Scientist: The surface this minibinder covers is largely beta strand, bordered by loops and helices, on a DUF4258 domain-containing protein from Thermococcus.

The target sequence is MLMSKIILSEHAKLRLRERKIEIDEVHNVMEFPEMKFYDLKSGHFIAIGRRSVPNHWLILAYDDYGDVIEVITIIDTSKSLERGLLRKGRRLGGGFEYED

The starting binder is RRKYSVLPYVFRGADGKLYVILEEVDPSLSEEELERIYEERYEEARRLFERLWGMPALEPVDEEEFDEVREIALALLAERQ

Predicted starting complex, target first:
Amino acid sequence: MLMSKIILSEHAKLRLRERKIEIDEVHNVMEFPEMKFYDLKSGHFIAIGRRSVPNHWLILAYDDYGDVIEVITIIDTSKSLERGLLRKGRRLGGGFEYED
Amino acid sequence: RRKYSVLPYVFRGADGKLYVILEEVDPSLSEEELERIYEERYEEARRLFERLWGMPALEPVDEEEFDEVREIALALLAERQ
């Protein structure tokens, strides 16, 4: 099993420094994500895992070139979405979201 | 004050993890329009999930997990703006 090399874009490096995220956290989420997204608009894959900081998610948007993975952006989020949006208009298994 | 809207097609893979096909949609769409789009495109999203990750799709059963997916999707959109 080959492990892809992970590189960071200049934008991702800036985000890493700004949010004081250790590179080991990025490698961990890339190797052991709790969730994976595929964004239809951008065509990027997204790996998502928890940080050691409680109630924080680390979100990595990346391109997979086979032997190299380039992390395009890094997002650290702890924010709840506005209550009305999260608690209205949702069905189990359906996933309806809107901004109130 | 930002406006954004998503349709997250959430699948539980056979490996027990959650996978999402994320579609950003026009934030002006009504709830009824969003339901219609979701119903029209759900099977296409399921097929894409199965193609991308090579496993059968299941649905999440936990409301808390679904809420977390929505938070993450909206945070992702907020950062892209």
């Amino acid at each position: 099993m080959l492990m892809s090399k992970i590189i960071l874009s200049e934008h991702a490096k800036l985000r890493l420094r700004e949010r004081k995220i250790e590179i080991d956290e990025v490698h961990n989420v890339m190797e052991f994500p709790e969730m994976k997204f595929y964004d239809l608009k951008s065509g990027h894959f997204i790996a998502i895992g928890r940080r050691s900081v409680p109630n924080h998610w680390l979100i990595l948007a990346y391109d997979d070139y086979g032997d190299v993975i380039e992390v395009i952006t890094i997002i650290d989020t702890s924010k709840s979405l506005e209550r009305g949006l999260l608690r209205k208009g949702r069905r189990l298994g359906g996933g309806f979201e809107y901004e109130d | 004050r930002r406006k954004y809207s998503v349709l997250p097609y959430v699948f539980r893979g056979a490996d027990g993890k959650l996978y999402v096909i994320l579609e950003e949609v026009d934030p002006s769409l009504s709830e009824e329009e969003l339901e219609r789009i979701y119903e029209e495109r759900y099977e296409e999203a399921r097929r894409l999930f199965e193609r991308l990750w090579g496993m059968p799709a299941l649905e999440p059963v936990d409301e808390e997990e679904f809420d977390e997916v929505r938070e993450i999707a909206l945070a992702l959109l907020a950062e892209r703006q």

Colleague: The binder's second strand pairs with the target's Lys36 to Leu40, with a helix on either side. All structures and binding outcomes here are computed, not measured. Each mutant is built on and compared with the best design so far. Substituted residues are the binder's, and the residues they touch are the target's.

Scientist: Val6, in the first strand, grazes Gly95. What's the verdict on Val6 to Asn?

Colleague: Very unfavourable, with much weaker predicted binding. The binder shifts and Asn6 only brushes Phe96. Asparagine suits strands poorly, which may explain it.

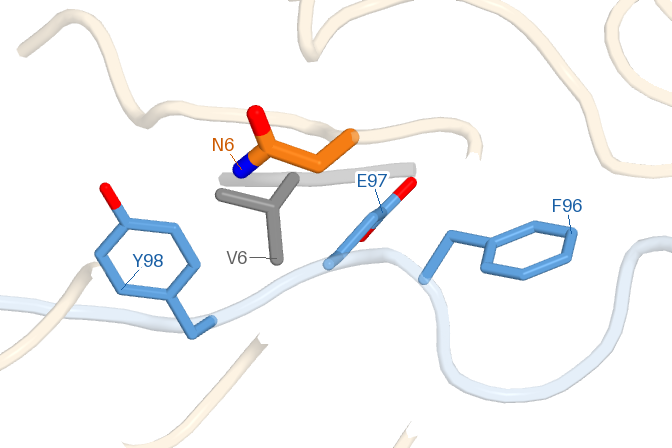
Val6 to Asn near Phe96, Glu97 and Tyr98, with the old side chain gray, the new one orange and target residues blue. Throughout, dashed lines are the polar contacts of just the one model drawn; only those that persist from model to model count as bonds in the text.

Scientist: Leu18, in the second strand, makes a backbone hydrogen bond with Lys36. Tell me what Leu18 to Tyr does to affinity.

Colleague: Lowers it, in the prediction. The bond survives, so the contacts leave the loss unexplained.

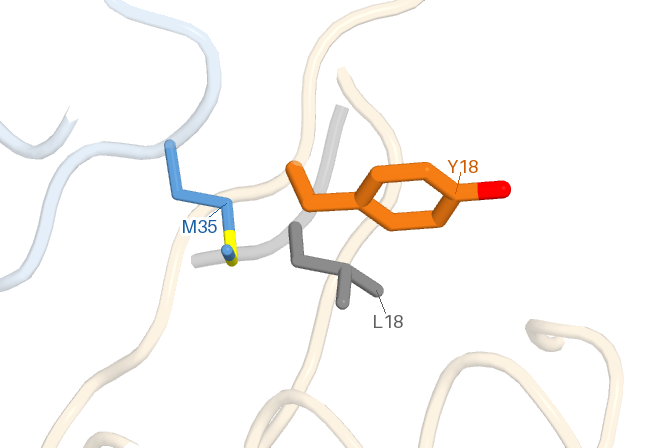
Leu18 to Tyr beside Met35.

Scientist: Phe66, in the second helix, skims Phe96. Does Phe66 to His gain or lose affinity?

Colleague: Neither; predicted affinity is conserved. His66 has no steady contact, but there was little to lose.

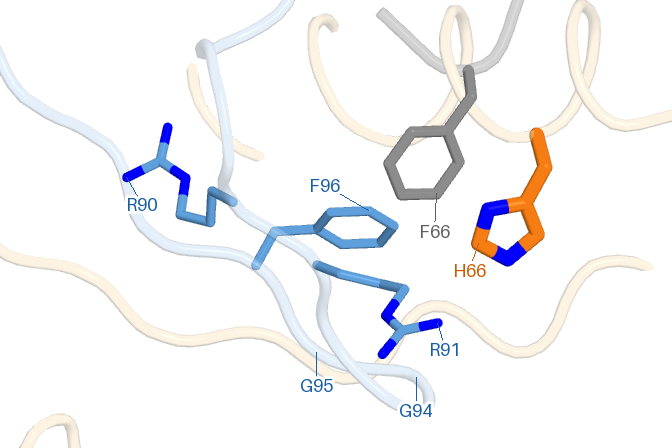
Phe66 to His near Arg90, Arg91 and Phe96.

Scientist: Arg1 grazes Glu99, Tyr19 rests on Lys36 and Leu76 on Ile46. Do Arg1 to Pro, Tyr19 to Leu and Leu76 to Lys together improve or spoil binding?

Colleague: They're predicted to spoil it badly, leaving no reliable binding position. A charge against hydrophobic Ile46 could be costly, but the three can't be separated.

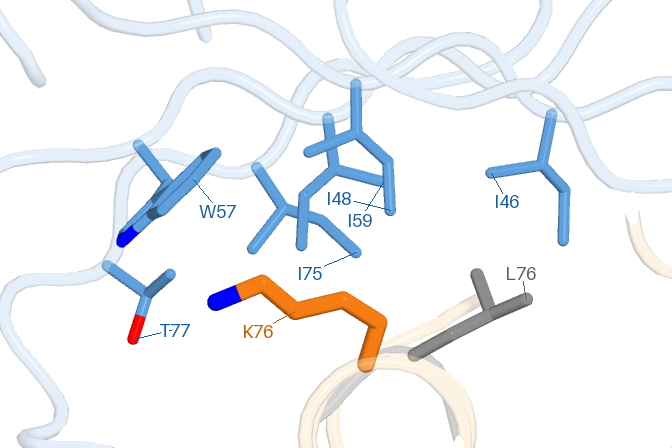
Leu76 to Lys near Ile46, Ile59 and Ile75.

Scientist: Glu79, in the second helix, forms a salt bridge with Arg15 and touches Ile75. What's the verdict on Glu79 to Tyr?

Colleague: Neutral. Predicted binding is about unchanged. The binder shifts, and Tyr79 lies against Ile75 and Thr77, hydrogen bonding to the latter, perhaps offsetting the lost bridge.

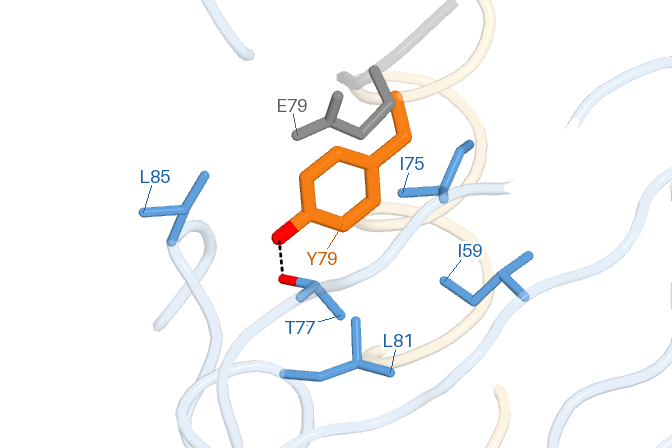
Glu79 to Tyr near Ile75 and Thr77, with the old binder laid onto the new pose.

Scientist: Lys3, in the first strand, has no steady partner. What does Lys3 to Tyr do to affinity?

Colleague: Leaves it about level in the model. Tyr3 meets Glu97 as the binder moves, apparently adding little.

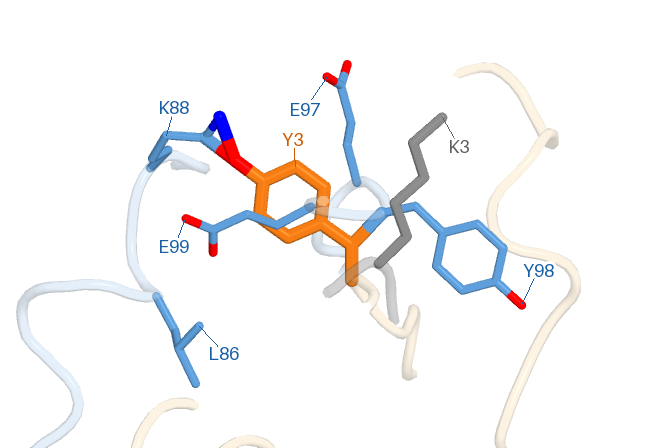
Lys3 to Tyr near Glu97, Tyr98 and Glu99, with the old binder laid onto the new pose.

Scientist: Leu52, in the first helix, sits against Tyr38 and Phe45. Does Leu52 to Ile gain or lose?

Colleague: Neither, as predicted. Ile52 touches both rings too, so either hydrophobic shape seems to serve.

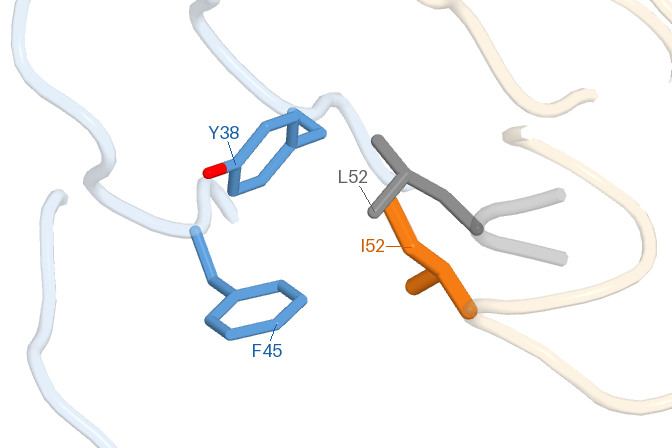
Leu52 to Ile against Tyr38 and Phe45.

Scientist: Val20 pairs with the backbone of Lys36 and Tyr38 and touches Phe37. Glu35 grazes Arg91, and Leu74 grazes Glu97. Do Val20 to Trp, Glu35 to Leu and Leu74 to Trp help or hurt?

Colleague: They sharply hurt predicted binding, and no dependable complex emerges. Tryptophan might crowd the paired strands, though any of the three could be responsible.

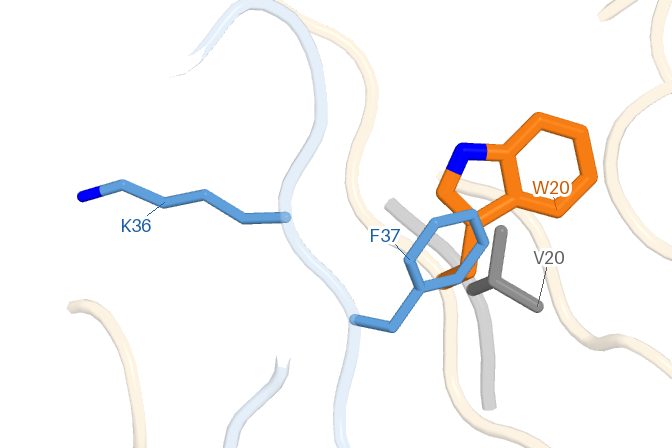
Val20 to Trp beside Lys36 and Phe37.

Scientist: Ser5, in the first strand, makes no lasting contact. What's the verdict on Ser5 to Thr?

Colleague: Favourable: predicted binding improves, and Thr5 is carried forward. It only brushes Phe96 and Glu97, but the binder's Tyr4 and Val6 gain backbone hydrogen bonds with Tyr98 and Phe96, and its Lys3 forms a salt bridge with Glu97. Threonine's branched side chain favors strands, so it probably steadies this second pairing.

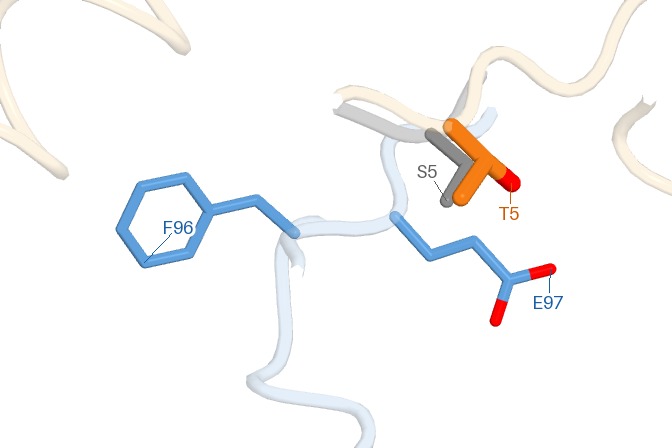
Ser5 to Thr near Phe96 and Glu97, with the old binder laid onto the new pose.

Scientist: Ile72, in the second helix, nestles among Met35, Phe37, Ile48 and Ile59. Tell me what Ile72 to Asn does.

Colleague: It lowers predicted affinity greatly. Asn72 keeps only Met35, and those new backbone bonds disappear. A polar amide probably can't fill this hydrophobic pocket or replace the water it gives up.

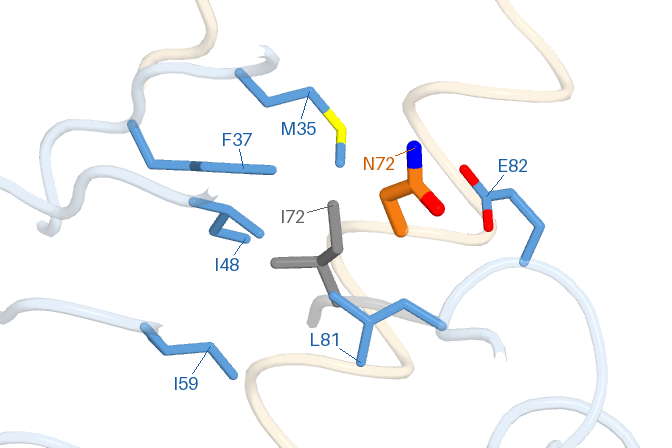
Ile72 to Asn among Met35, Phe37, Ile48 and Ile59.

Scientist: Val6 now leans on Phe96 and pairs with its backbone. Does Val6 to Tyr gain or lose affinity?

Colleague: Neither; computed affinity holds. Tyr6 keeps both interactions. Unlike asparagine, tyrosine suits strands and offers a broad packing face, which may be why.

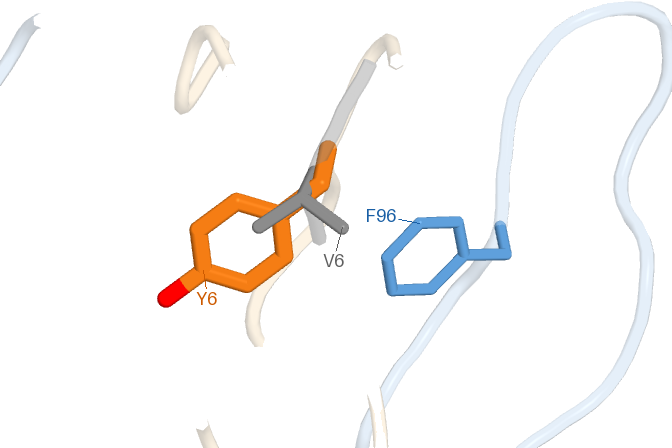
Val6 to Tyr against Phe96.

Scientist: Glu23 touches Leu40, Glu65 has no steady partner, and Ala78 skims Leu85 and Tyr98. Do Glu23 to Asp, Glu65 to His and Ala78 to Arg improve or spoil binding?

Colleague: They improve it, by prediction, and all three stay. Asp23 still touches Leu40, His65 has no partner and Arg78 grazes Tyr98. The binder's Glu71 and Ala75 gain contacts with Lys79 and Thr77, while its Lys3 loses the salt bridge. The second helix may sit better, but no single substitution can be credited.

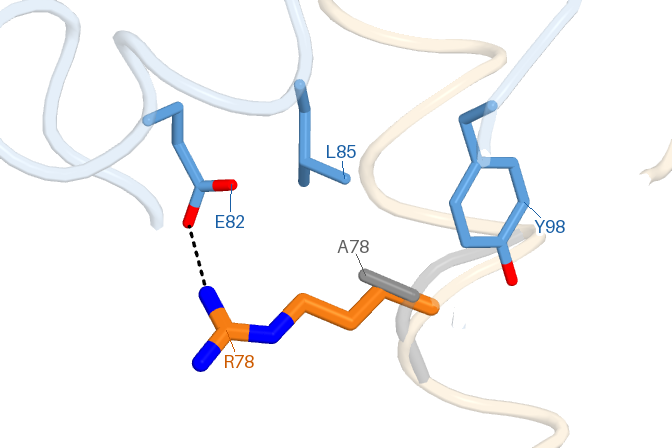
Ala78 to Arg near Glu82, Leu85 and Tyr98.

Scientist: Ile21, in the second strand, rests on Leu40. What's the verdict on Ile21 to Ala?

Colleague: Unfavourable, with weaker modelled binding. Ala21 still reaches Leu40, but the binder's Trp53 loses Phe37. The smaller side chain probably supports the surrounding packing less well.

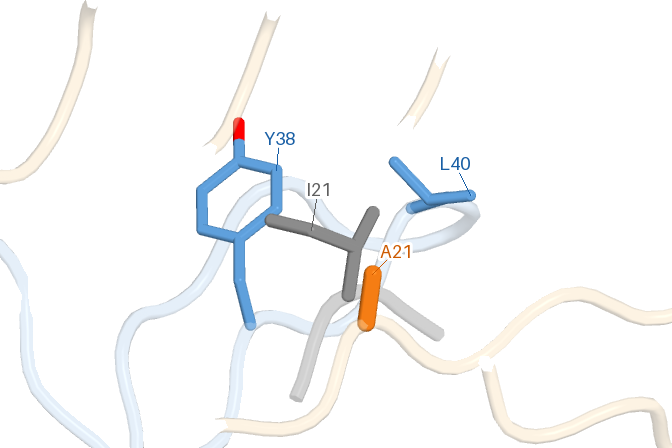
Ile21 to Ala beside Tyr38 and Leu40.

Scientist: Val20 pairs as before, Trp53 covers Lys36, Phe37, Tyr38 and Phe45, and Glu63 has a salt bridge with Arg91. What do Val20 to Ala, Trp53 to Phe and Glu63 to Gly do?

Colleague: They leave predicted affinity about the same. Ala20 keeps its contacts, Phe53 loses only Phe37, and Gly63 drops the bridge. Gains elsewhere, including the binder's Lys3 rejoining Glu97, may compensate.

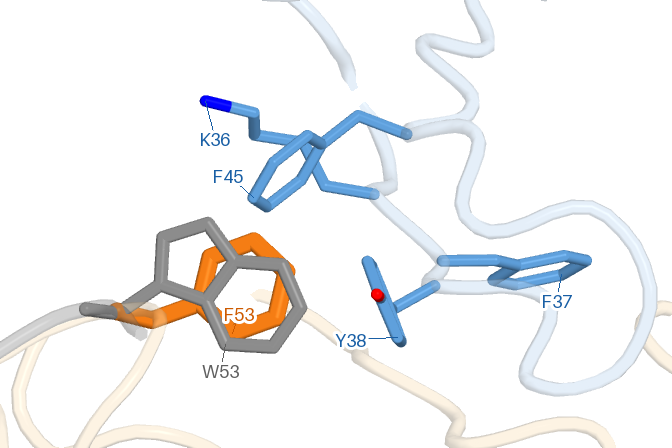
Trp53 to Phe near Lys36, Phe37, Tyr38 and Phe45.

Scientist: Pro8, in the first strand, touches Phe96. Does Pro8 to Phe gain or lose affinity?

Colleague: It gains predicted affinity and is kept. Phe8 lies over Gly94 and Gly95 and makes a backbone hydrogen bond with Gly94. Proline lacks an amide hydrogen, so replacing it plausibly extends the pairing, while the glycines leave room for a ring.

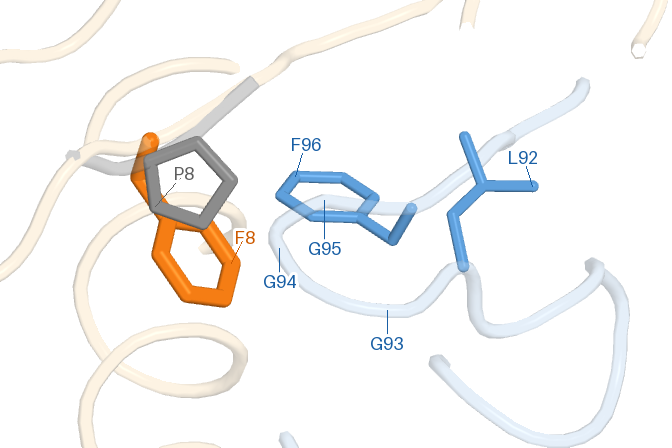
Pro8 to Phe near Gly94, Gly95 and Phe96.

Scientist: Leu18 still pairs with Lys36. Does Leu18 to Phe help or hurt?

Colleague: It seems to do neither in the model, and the bond remains. Tyrosine's hydroxyl may have been the earlier problem, although that mutant had a different background.

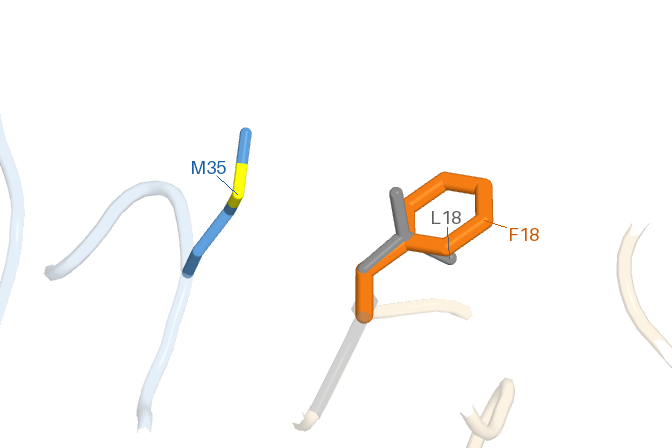
Leu18 to Phe beside Met35.

Scientist: Tyr4 pairs with and leans on Tyr98. Leu22 pairs with Tyr38 and Leu40 and touches Phe37 and Asp39. Val69 also touches Phe37. What's the verdict on Tyr4 to Lys, Leu22 to Gly and Val69 to Pro?

Colleague: Strongly unfavourable for predicted binding. The binder shifts. Lys4 keeps its contacts and Gly22 its backbone bonds, but Gly22 and Pro69 both lose Phe37. Lost packing and a helix-disrupting proline are plausible causes, though neither is isolated.

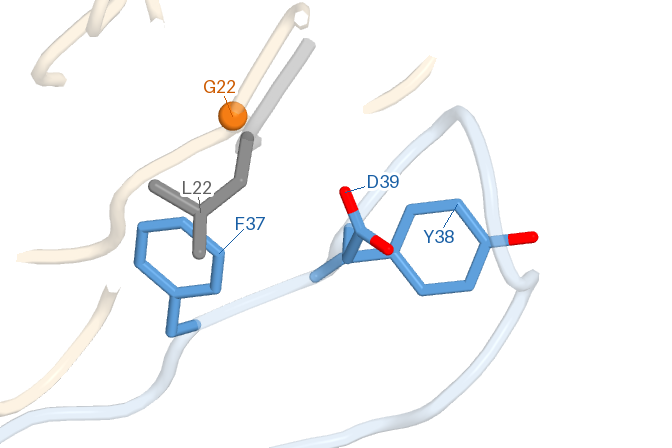
Leu22 to Gly beside Phe37, Tyr38 and Asp39.

Scientist: Arg1 touches Glu99, Thr5 brushes Leu92, Phe96 and Glu97, and Val6 pairs with Phe96. What do Arg1 to Tyr, Thr5 to Met and Val6 to Trp do to affinity?

Colleague: They lower it, in the prediction. Tyr1 bonds to Glu99's backbone, Met5 touches Phe96, and Trp6 spans Gly94 to Phe96, now pairing with Gly95. The binder's Arg2 and Tyr4 lose their backbone bonds with Asp100 and Tyr98. The strand seems to slip out of register, through which substitution is unclear.

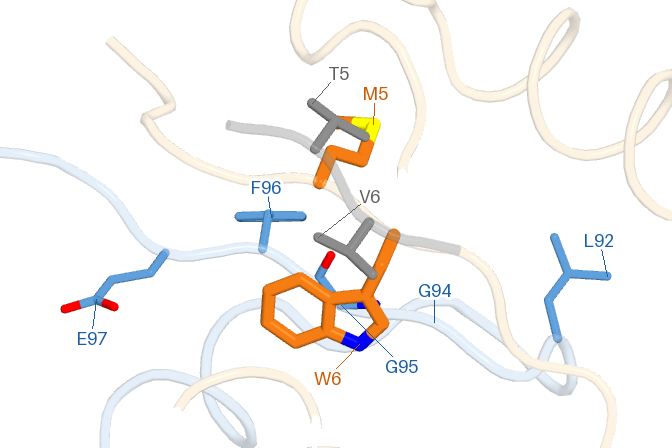
Val6 to Trp and Thr5 to Met near Gly95, Phe96 and Glu97.

Scientist: Which design is best overall?

Colleague: The one combining Ser5 to Thr, Pro8 to Phe, Glu23 to Asp, Glu65 to His and Ala78 to Arg. It's predicted to bind far better than the start, with a confidently modelled interface.

Its sequence is RRKYTVLFYVFRGADGKLYVILDEVDPSLSEEELERIYEERYEEARRLFERLWGMPALEPVDEEHFDEVREIALALLRERQ

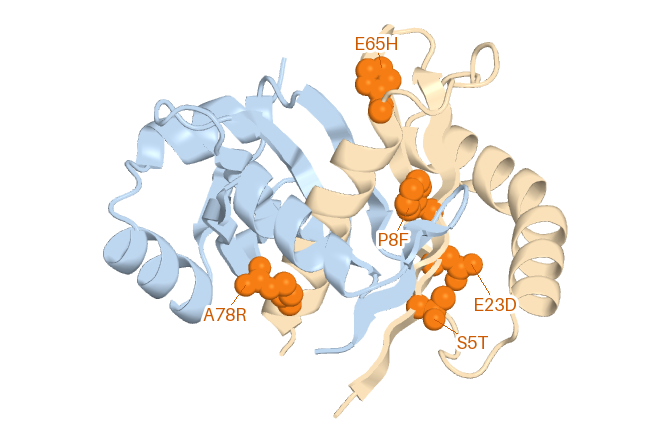
The final complex, with the target pale blue, the binder pale orange and side chains that differ from the start as orange spheres.

Scientist: So what does this target want?

Colleague: The predictions favor two strand pairings: binder residues 18 to 22 along the target's Lys36 to Leu40, and 2 to 8 along its Gly94 to Asp100. Strand-friendly side chains suit these, such as Thr5, Val or Tyr at 6, Phe8 and Ile21.

They also favor hydrophobic packing: the binder's Ile72 in the pocket by Phe37, Ile48 and Ile59, with its Leu22, Val69 and Leu76 nearby, and Leu or Ile at 52 plus an aromatic at 53 over the target's Tyr38 and Phe45. Individual salt bridges look more replaceable.

In the binder, they argue against asparagine at 6 or 72, proline at 8, tyrosine at 18 and alanine at 21. Less certainly, since these came in combinations, avoid tryptophan at 20, glycine at 22, proline at 69, lysine at 76 and changes that disturb the first strand's register.